# Substitutions in a minibinder designed against an MFS transporter

Target, an MFS transporter from Actinomycetes: MPKTKQQVSAKPISRELHGRIDYGFTAANLFLPGALGLRPGARRLFRLFGLVQGGLNAVTDQPSAAIPAVPFAVHGAIEKNSGLLYVLLPLITGVLKDRRARRFWFLSGIALVVVYNLTDWSSSSGAVYPPNTKVTPAKKAKAAKKRR

Starting minibinder, 93 residues: LSLKEKEKLIKRIAKGYMAILEKLLKEIFEDYKKDKDDDDDDDDDDDLDIFLKAVYRAVMMFMKKLMAFLLNYILKYIKKKHEDDDDDDDDDD

In silico complex, binder last:
């Protein structure tokens, strides 16, 4: 019987799962536009999105990373602020004139928004306080309080 | 590998990755401009061309700044990991 006191996140997507999903989006953006027969401009645009997202994810502090150098919270901030480009760039470049590209873009965009909002960004507390002290004075102070 | 060799390798990879992204962005805007030239007169193309160039330059600058930002994190990580490996060797006596 699992313990009910273990803190269950209100957000169902952990740092680990988000990293795996991001590689899924990367693969989808790299290969699905070609498989769906989208025009070359659309394929290039989604390839750009996929390489940016996959590149960022590969250097983000999550279990599937190649170089886990970027804090997960910073990854989330970049995703949030890059949403403008996801909307703006396809509109300006005319990619959305193709009905198939518009459909792919819209569905992928919905999935991105859902994944972002379901992700537990607070689980990235490792970047908040680096453990450069293995023995903490606060632990000793807490123990002294407890004894009296 | 020495720390300098690791840093040189990472910078080379980042430069190559950035070059791929820059080529894609250039091709995306060049493809759109080519389609418009086939369809439209010069007057609309001039105003749209100025706007598209401005957007292209802004996106390119953003991508370059983002890469530089991420590279700082990567180099810090590589340096820290290199230092941690040296510390572990000292503890074995």
């Amino acid at each position: 019987m699992p313990k009910t006191k273990q803190q269950v996140s209100a957000k169902p997507i952990s740092r680990e799962l988000h990293g795996r999903i991001d590689y899924g989006f990367t693969a989808a953006n790299l290969f699905l536009p070609g498989a769906l027969g989208l025009r070359p401009g659309a394929r290039r645009l989604f390839r750009l999105f996929g390489l940016v997202q996959g590149g960022l994810n590969a250097v983000t502090d999550q279990p599937s990373a190649a170089i886990p150098a970027v804090p997960f919270a910073v990854h989330g901030a970049i995703e949030k602020n890059s949403g403008l480009l996801y909307v703006l760039l396809p509109l300006i470049t005319g990619v959305l004139k193709d009905r198939r590209a518009r459909r792919f873009w819209f569905l992928s965009g919905i999935a991105l928004v859902v994944v972002y909002n379901l992700t537990d960004w607070s689980s990235s507390s490792g970047a908040v306080y680096p453990p450069n002290t293995k023995v903490t004075p606060a632990k000793k102070a807490k123990a002294a309080k407890k004894r009296r | 590998l020495s720390l300098k060799e690791k840093e040189k390798l990472i910078k080379r990879i980042a430069k190559g990755y950035m070059a791929i992204l820059e080529k894609l962005l250039k091709e995306i805007f060049e493809d759109y401009k080519k389609d418009k030239d086939d369809d439209d007169d010069d007057d609309d193309d001039d105003d749209l061309d100025i706007f598209l160039k401005a957007v292209y330059r802004a996106v390119m600058m953003f991508m370059k700044k983002l890469m530089a930002f991420l590279l700082n994190y990567i180099l810090k990580y590589i340096k820290k990991k290199h230092e941690d490996d040296d510390d572990d060797d000292d503890d074995d006596d």

The site is largely helical and hydrophobic. Binder helix 1 lies against target Arg44, Leu48, Leu51 and Thr93, while helix 2 runs from target Ile92 past Leu85 and Ile78 to the loop at Ile67–Pro71. All structures and outcomes here are computed, and none rests on a binding measurement.

Each round is compared with the baseline, the best design so far. Substitutions are always in the binder, and target residues are labelled as such.

## Round 1

In p.Tyr32Glu + p.Phe51Ala + p.Tyr73Val, three aromatics are replaced. Tyr32 touches target Thr93 and Gly94, Phe51 target Ile92, and Tyr73 target Ala69, Val70 and Pro71. Predicted affinity falls sharply. Glu32 keeps only target Thr93, Ala51 has no stable contact, and Val73 misses target Pro71. The smaller side chains probably cover too little surface.

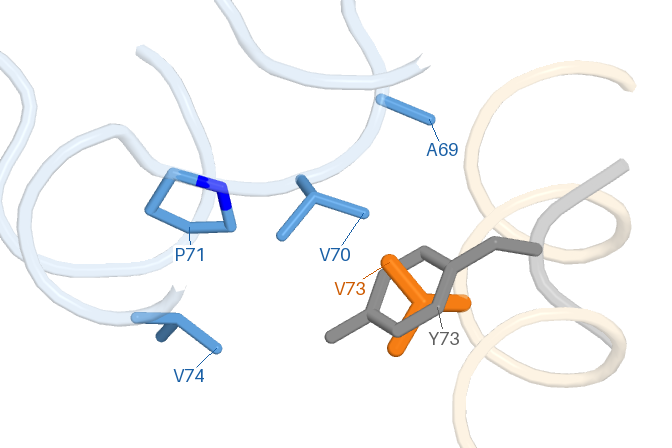
Close-up of p.Tyr73Val with target Ala69, Val70, Pro71 and Val74 (old side chain gray, new orange, target residues blue). Dashes in these pictures mark polar contacts in a single prediction; the text counts only contacts that most of the models share.

## Round 2

Of the positions in p.Leu9Ile + p.Val55Ser + p.Asp93Asn, only Val55 holds a steady contact, with target Ile92. Predicted affinity rises, and all three substitutions enter the baseline. Ser55 keeps that contact, and binder Phe29 now reaches target Ile92 too. The smaller serine may allow closer packing, although its contribution is not isolated.

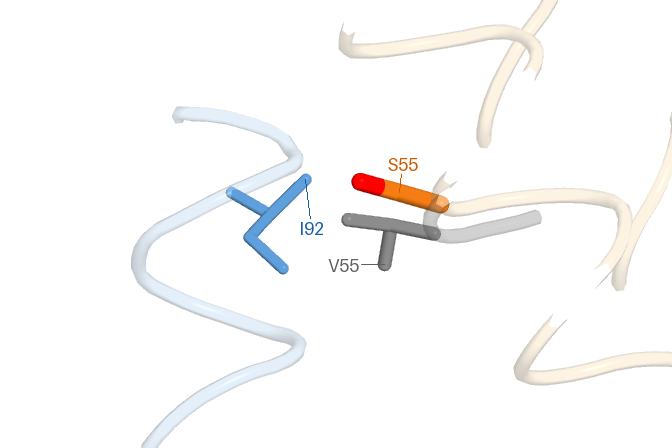
Close-up of p.Val55Ser with target Ile92.

## Round 3

Next comes p.Tyr17Arg + p.Leu24Asp + p.Leu66Ile. Tyr17 lies against target Leu51 and Gly55, hydrogen-bonding to the backbone of the former. Leu24 contacts target Arg44, Arg47 and Leu48, and Leu66 meets target Ile78. The set is predicted to be very harmful, and no reliable binding arrangement emerges. Placing two charges at hydrophobic contacts plausibly costs too much desolvation.

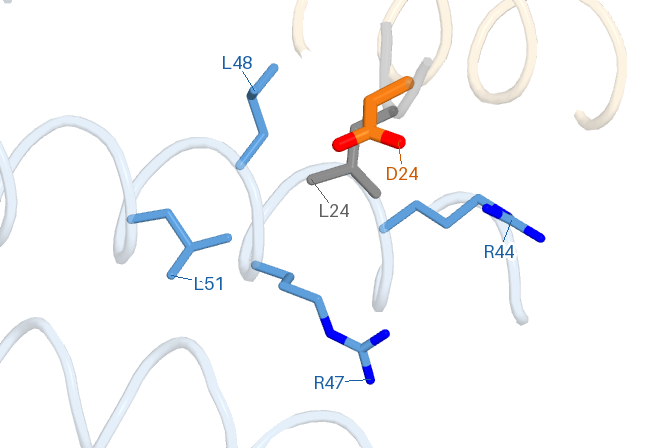
Close-up of p.Leu24Asp with target Arg44, Arg47, Leu48 and Leu51.

## Round 4

The set p.Tyr17His + p.Leu24His + p.Val59Ile revisits those two helix 1 positions and alters Val59, which touches target Leu89. Predicted affinity decreases steeply. His17 only grazes target Leu51 and Gly55, His24 loses target Arg44, and binder Ile74 leaves target Ile67, although Ile59 adds target Leu85. Histidine seems too short to replace the tyrosine and too polar to replace the leucine.

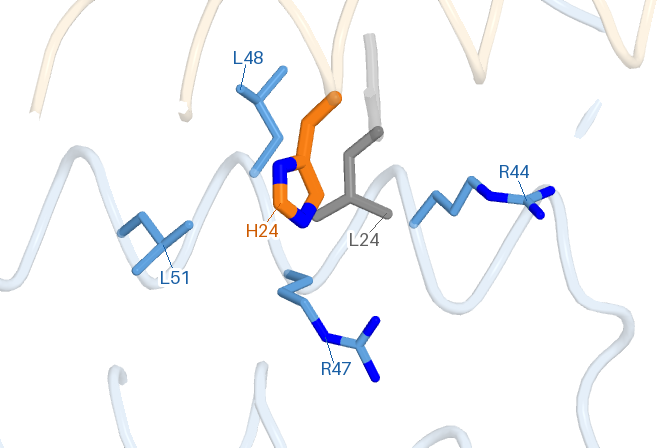
Close-up of p.Leu24His with target Arg44, Arg47, Leu48 and Leu51.

## Round 5

Before p.Asp31Thr + p.Ser55Asn + p.Phe69Trp, Asp31 forms a salt bridge with target Arg44, Ser55 touches target Ile92, and Phe69 touches target Val74. A large fall in predicted affinity follows. Thr31 trades the bridge for a hydrogen bond and contacts with target Pro40 and Gly41. Asn55 retains its partner, Trp69 adds target Ile78, and binder Tyr17 stops packing against target Leu51. The lost charge pair and loosened tyrosine may outweigh the gains.

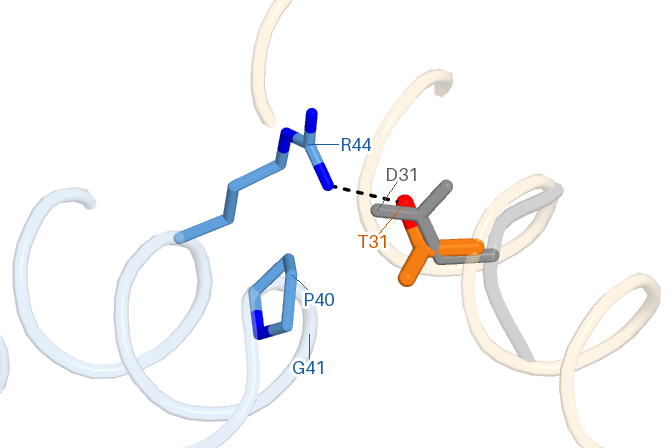
Close-up of p.Asp31Thr with target Pro40, Gly41 and Arg44.

## Round 6

In p.Leu24Asp + p.Leu25Met + p.Met63Glu, Leu24 starts against target Arg44, Arg47 and Leu48. Leu25 brushes target Leu48 and Leu89, and Met63 brushes target Leu48. Predicted affinity falls greatly, with no dependable model of the complex. Both new carboxylates replace groups beside target Leu48, suggesting that nearby arginines cannot compensate for charge on this nonpolar patch.

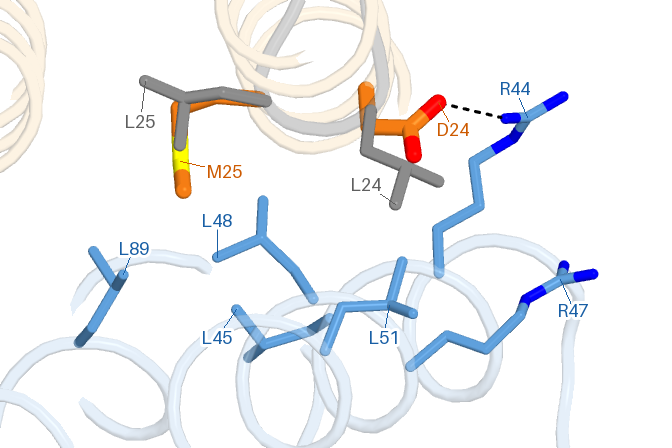
Close-up of p.Leu24Asp + p.Leu25Met with target Arg44, Arg47, Leu48 and Leu89.

## Round 7

With p.Tyr32Arg + p.Asp42Gly + p.Asp90Asn, the changes affect Tyr32, on target Thr93 and Gly94, and two aspartates without steady contacts. The combination is predicted to be helpful and becomes the baseline. Arg32 keeps target Thr93 and hydrogen-bonds to the backbone of target Ile92. It also approaches the like-charged target Lys97, while binder Lys36 no longer does. The new bond may explain the gain, but removing two negative charges could also matter.

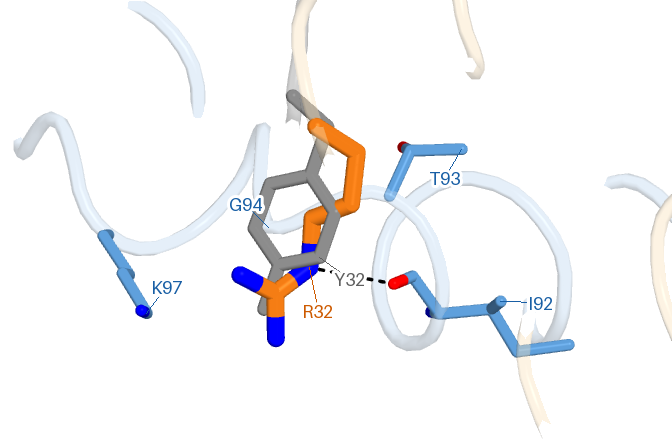
Close-up of p.Tyr32Arg with target Ile92, Thr93, Gly94 and Lys97.

## Round 8

The set p.Tyr17His + p.Glu27Asp + p.Ser55Asp alters the tyrosine on target Leu51 and Gly55, a glutamate salt-bridged to target Arg44, and the serine on target Ile92. Predicted affinity decreases greatly, and the binder's placement becomes uncertain. Shortening two contacting side chains while putting a charge beside an isoleucine probably weakens several points at once.

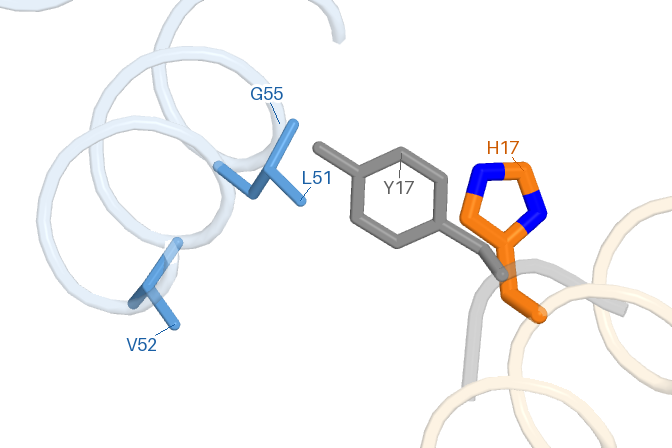
Close-up of p.Tyr17His, overlaid on the earlier design's pose, with target Leu51, Val52 and Gly55.

## Round 9

Ahead of p.Ile28Lys + p.Asp31Gln + p.Val59Met, Ile28 sits among target Arg44, Leu45, Leu48 and Thr93. Asp31 pairs with target Arg44, and Val59 meets target Leu89. These substitutions are predicted to be strongly harmful, yielding no trustworthy arrangement. Lysine likely suits the hydrophobic pocket poorly, especially beside an arginine that has lost an acidic partner.

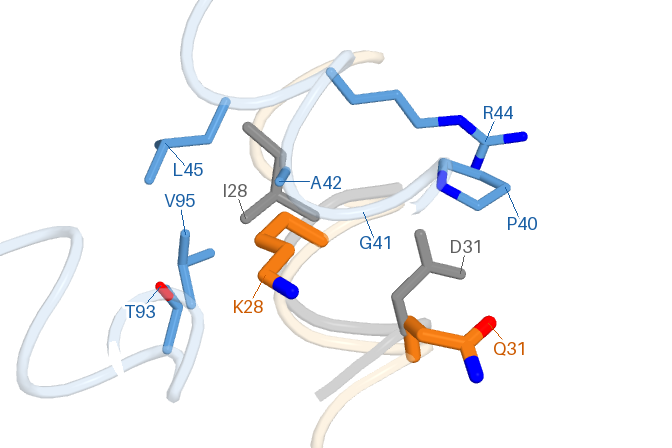
Close-up of p.Ile28Lys + p.Asp31Gln with target Gly41, Arg44, Leu45 and Thr93.

## Round 10

In p.Glu27Asp + p.Leu52Pro + p.Tyr73Phe, the original residues respectively pair with target Arg44, skim target Ile92, and cover target Ala69, Val70 and Pro71. Predicted affinity falls steeply. Asp27 hardly reaches the arginine and Pro52 makes no lasting contact, while Phe73 keeps the loop and adds target Val74. Proline, which lacks a backbone amide hydrogen, may disrupt helix 2.

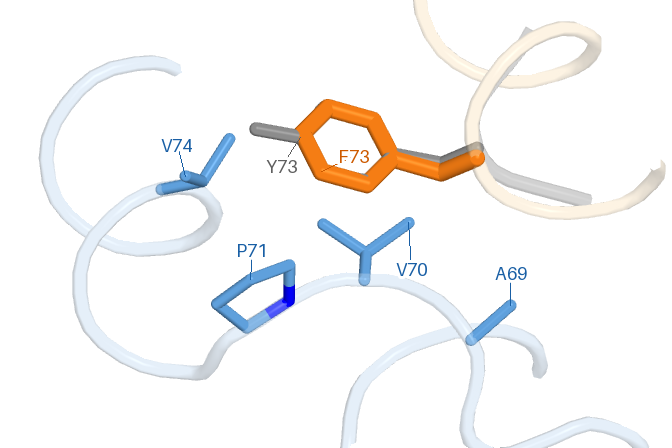
Close-up of p.Tyr73Phe with target Ala69, Val70, Pro71 and Val74.

## Round 11

The combination p.Phe29Tyr + p.Asp35Asn + p.Phe69Trp changes Phe29, on target Leu89, Ile92 and Thr93; Asp35, salt-bridged to target Arg39; and Phe69, on target Val74. The decrease in predicted affinity is large. Tyr29 and Asn35 hold no steady contacts, although Trp69 again adds target Ile78. Binder Glu27 and Ser55 also lose packing. The hydroxyl of Tyr29 may be hard to accommodate on this mostly nonpolar surface.

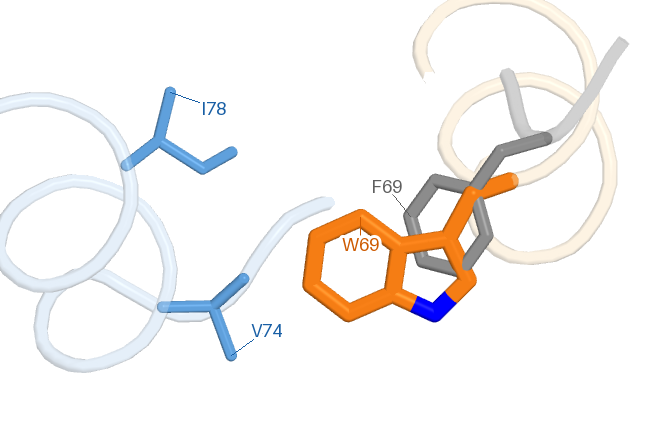
Close-up of p.Phe69Trp with target Val74 and Ile78.

## Round 12

The set p.Leu21Met + p.Glu27Leu + p.Tyr73Phe involves Leu21, on target Leu48, Leu51 and Val52, along with the glutamate paired to target Arg44 and the tyrosine on the target loop. It is predicted to be harmless, with no clear gain, so the baseline stays. Met21 loses target Val52, Leu27 touches the arginine without a salt bridge, and Phe73 adds target Val74. Binder Tyr17 gains a hydrogen bond to the backbone of target Gly55, and binder Leu25 settles against target Leu48. These gains may offset the losses.

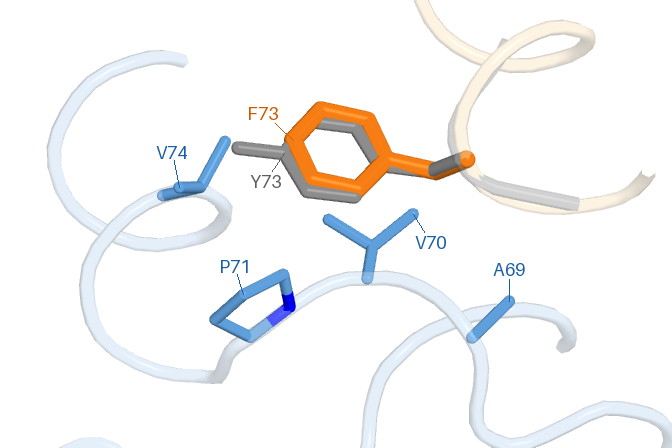
Close-up of p.Tyr73Phe beside target Ala69, Val70, Pro71 and Val74.

## Round 13

In p.Tyr17Phe + p.Ile28Gly + p.Tyr73His, the affected residues are the hydrogen-bond donor to target Leu51, the isoleucine against target Leu45 and Leu48, and the ring on target Ala69–Pro71. Predicted affinity falls markedly, and no convincing complex forms. Phenylalanine lacks the bonding hydroxyl, glycine leaves the pocket empty and favors helices poorly, and histidine is smaller and more polar. Any of these could contribute.

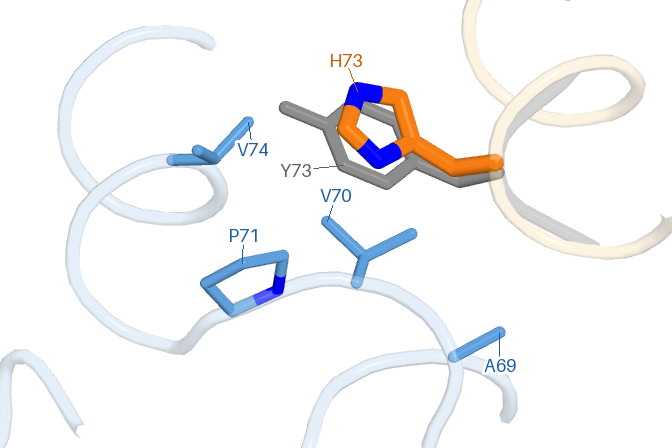
Close-up of p.Tyr73His with target Ala69, Val70, Pro71 and Val74.

## Round 14

Next, p.Glu27Gln + p.Ile28Gln + p.Leu66Lys replaces a salt-bridge partner of target Arg44, the neighboring pocket residue, and the leucine on target Ile78. Predicted affinity decreases. Gln27 touches the arginine without charge pairing. Gln28 hydrogen-bonds to the backbone of target Gly41 but retains only target Leu45 of its former partners, and Lys66 merely grazes target Asn81. Lost hydrophobic burial is a likely cause, despite new packing by binder Leu25 and Leu70.

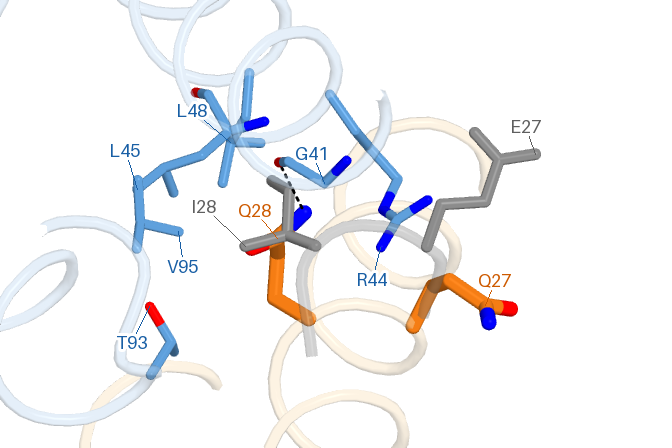
Close-up of p.Ile28Gln + p.Glu27Gln with target Gly41, Arg44, Leu45 and Leu48.

## Round 15

Before p.Leu21Gln + p.Ile28Leu + p.Phe29Val, Leu21 and Ile28 share target Leu48, and Phe29 spans target Leu89, Ile92 and Thr93. The result is predicted to be very harmful. Gln21 keeps only target Leu48, Leu28 exchanges it for target Gly41, and Val29 has no stable contact. Binder Leu52 and Tyr56 move onto target Ile92, apparently without making up for the thinner packing along helix 1.

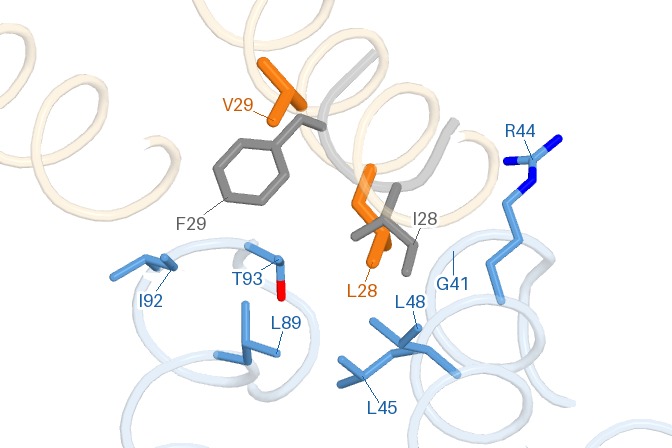
Close-up of p.Ile28Leu + p.Phe29Val with target Leu45, Leu48, Leu89, Ile92 and Thr93.

## Round 16

Among the aspartates in p.Asp35Ala + p.Asp37Arg + p.Asp86Val, only Asp35 has a steady partner, through its salt bridge to target Arg39. Predicted affinity is essentially unchanged, and the baseline is retained. None of the new residues contacts the target consistently. This peripheral bridge probably contributes little, so its loss is unlikely to explain round 11.

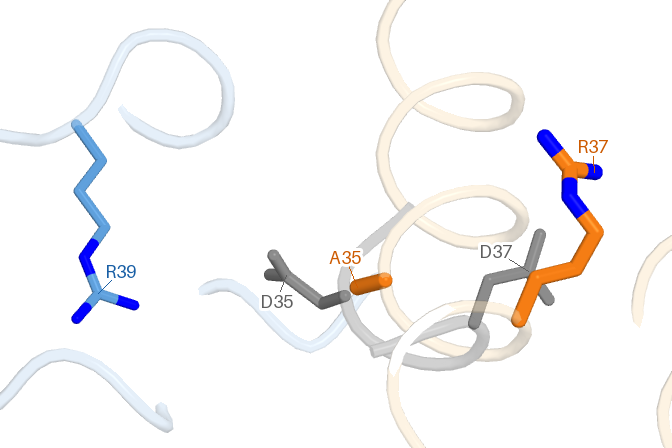
Close-up of p.Asp35Ala + p.Asp37Arg with target Arg39.

## Round 17

The set p.Glu27Tyr + p.Ile28Lys + p.Leu66Gln returns to the residues on target Arg44, Leu45, Leu48 and Ile78. Predicted affinity falls sharply. Tyr27 rests against the arginine, Lys28 leaves both leucines and hydrogen-bonds to the backbone of target Thr93, and Gln66 bonds to target Ser82. Binder Phe29 and Arg32 lose their hold on target Ile92. As in round 14, new hydrogen bonds appear not to repay lost hydrophobic packing.

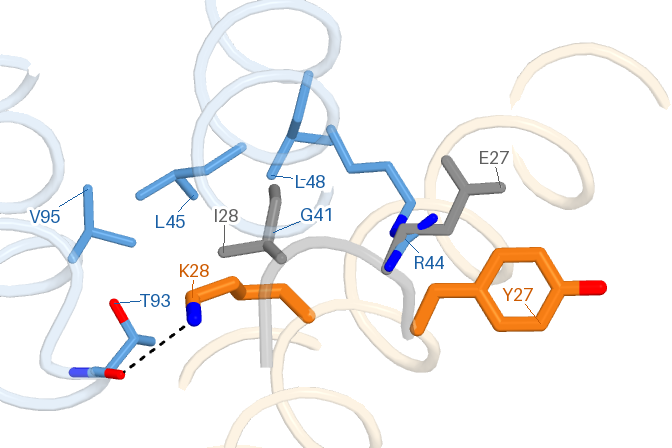
Close-up of p.Ile28Lys + p.Glu27Tyr with target Gly41, Arg44, Leu45, Leu48 and Thr93.

## Final design and target preferences

The best design is that of round 7, carrying p.Leu9Ile + p.Tyr32Arg + p.Asp42Gly + p.Val55Ser + p.Asp90Asn + p.Asp93Asn. Its predicted affinity exceeds that of the starting design, and its interface is modelled with confidence.

Final sequence: LSLKEKEKIIKRIAKGYMAILEKLLKEIFEDRKKDKDDDDDGDDDDDLDIFLKASYRAVMMFMKKLMAFLLNYILKYIKKKHEDDDDDDNDDN

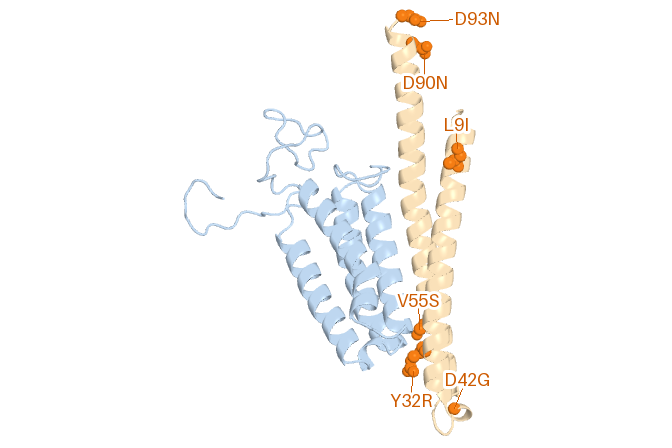
The whole final complex, with the target pale blue, the binder pale orange, and side chains that differ from the start as orange spheres.

Because substitutions come in threes, preferences at single positions are inferences. On binder helix 1, the predictions favor Tyr17, for packing and backbone hydrogen bonding, and hydrophobic residues at 21, 24 and 28 around target Leu48, with Phe29 against target Leu89 and Ile92. At the margin, they favor Asp31 beside target Arg44, Arg32 reaching the backbone of target Ile92, and a small, uncharged residue at 55. The salt bridges from binder Glu27 and Asp35 each appear replaceable.

On helix 2, the predictions favor keeping Phe51, Leu66 and Phe69 on the target's nonpolar side chains, and tyrosine or phenylalanine at 73 against its loop. They disfavor proline or glycine at helical contact positions, shrinking the aromatic contacts, and placing polar or charged groups in the hydrophobic center, even where these form new hydrogen bonds.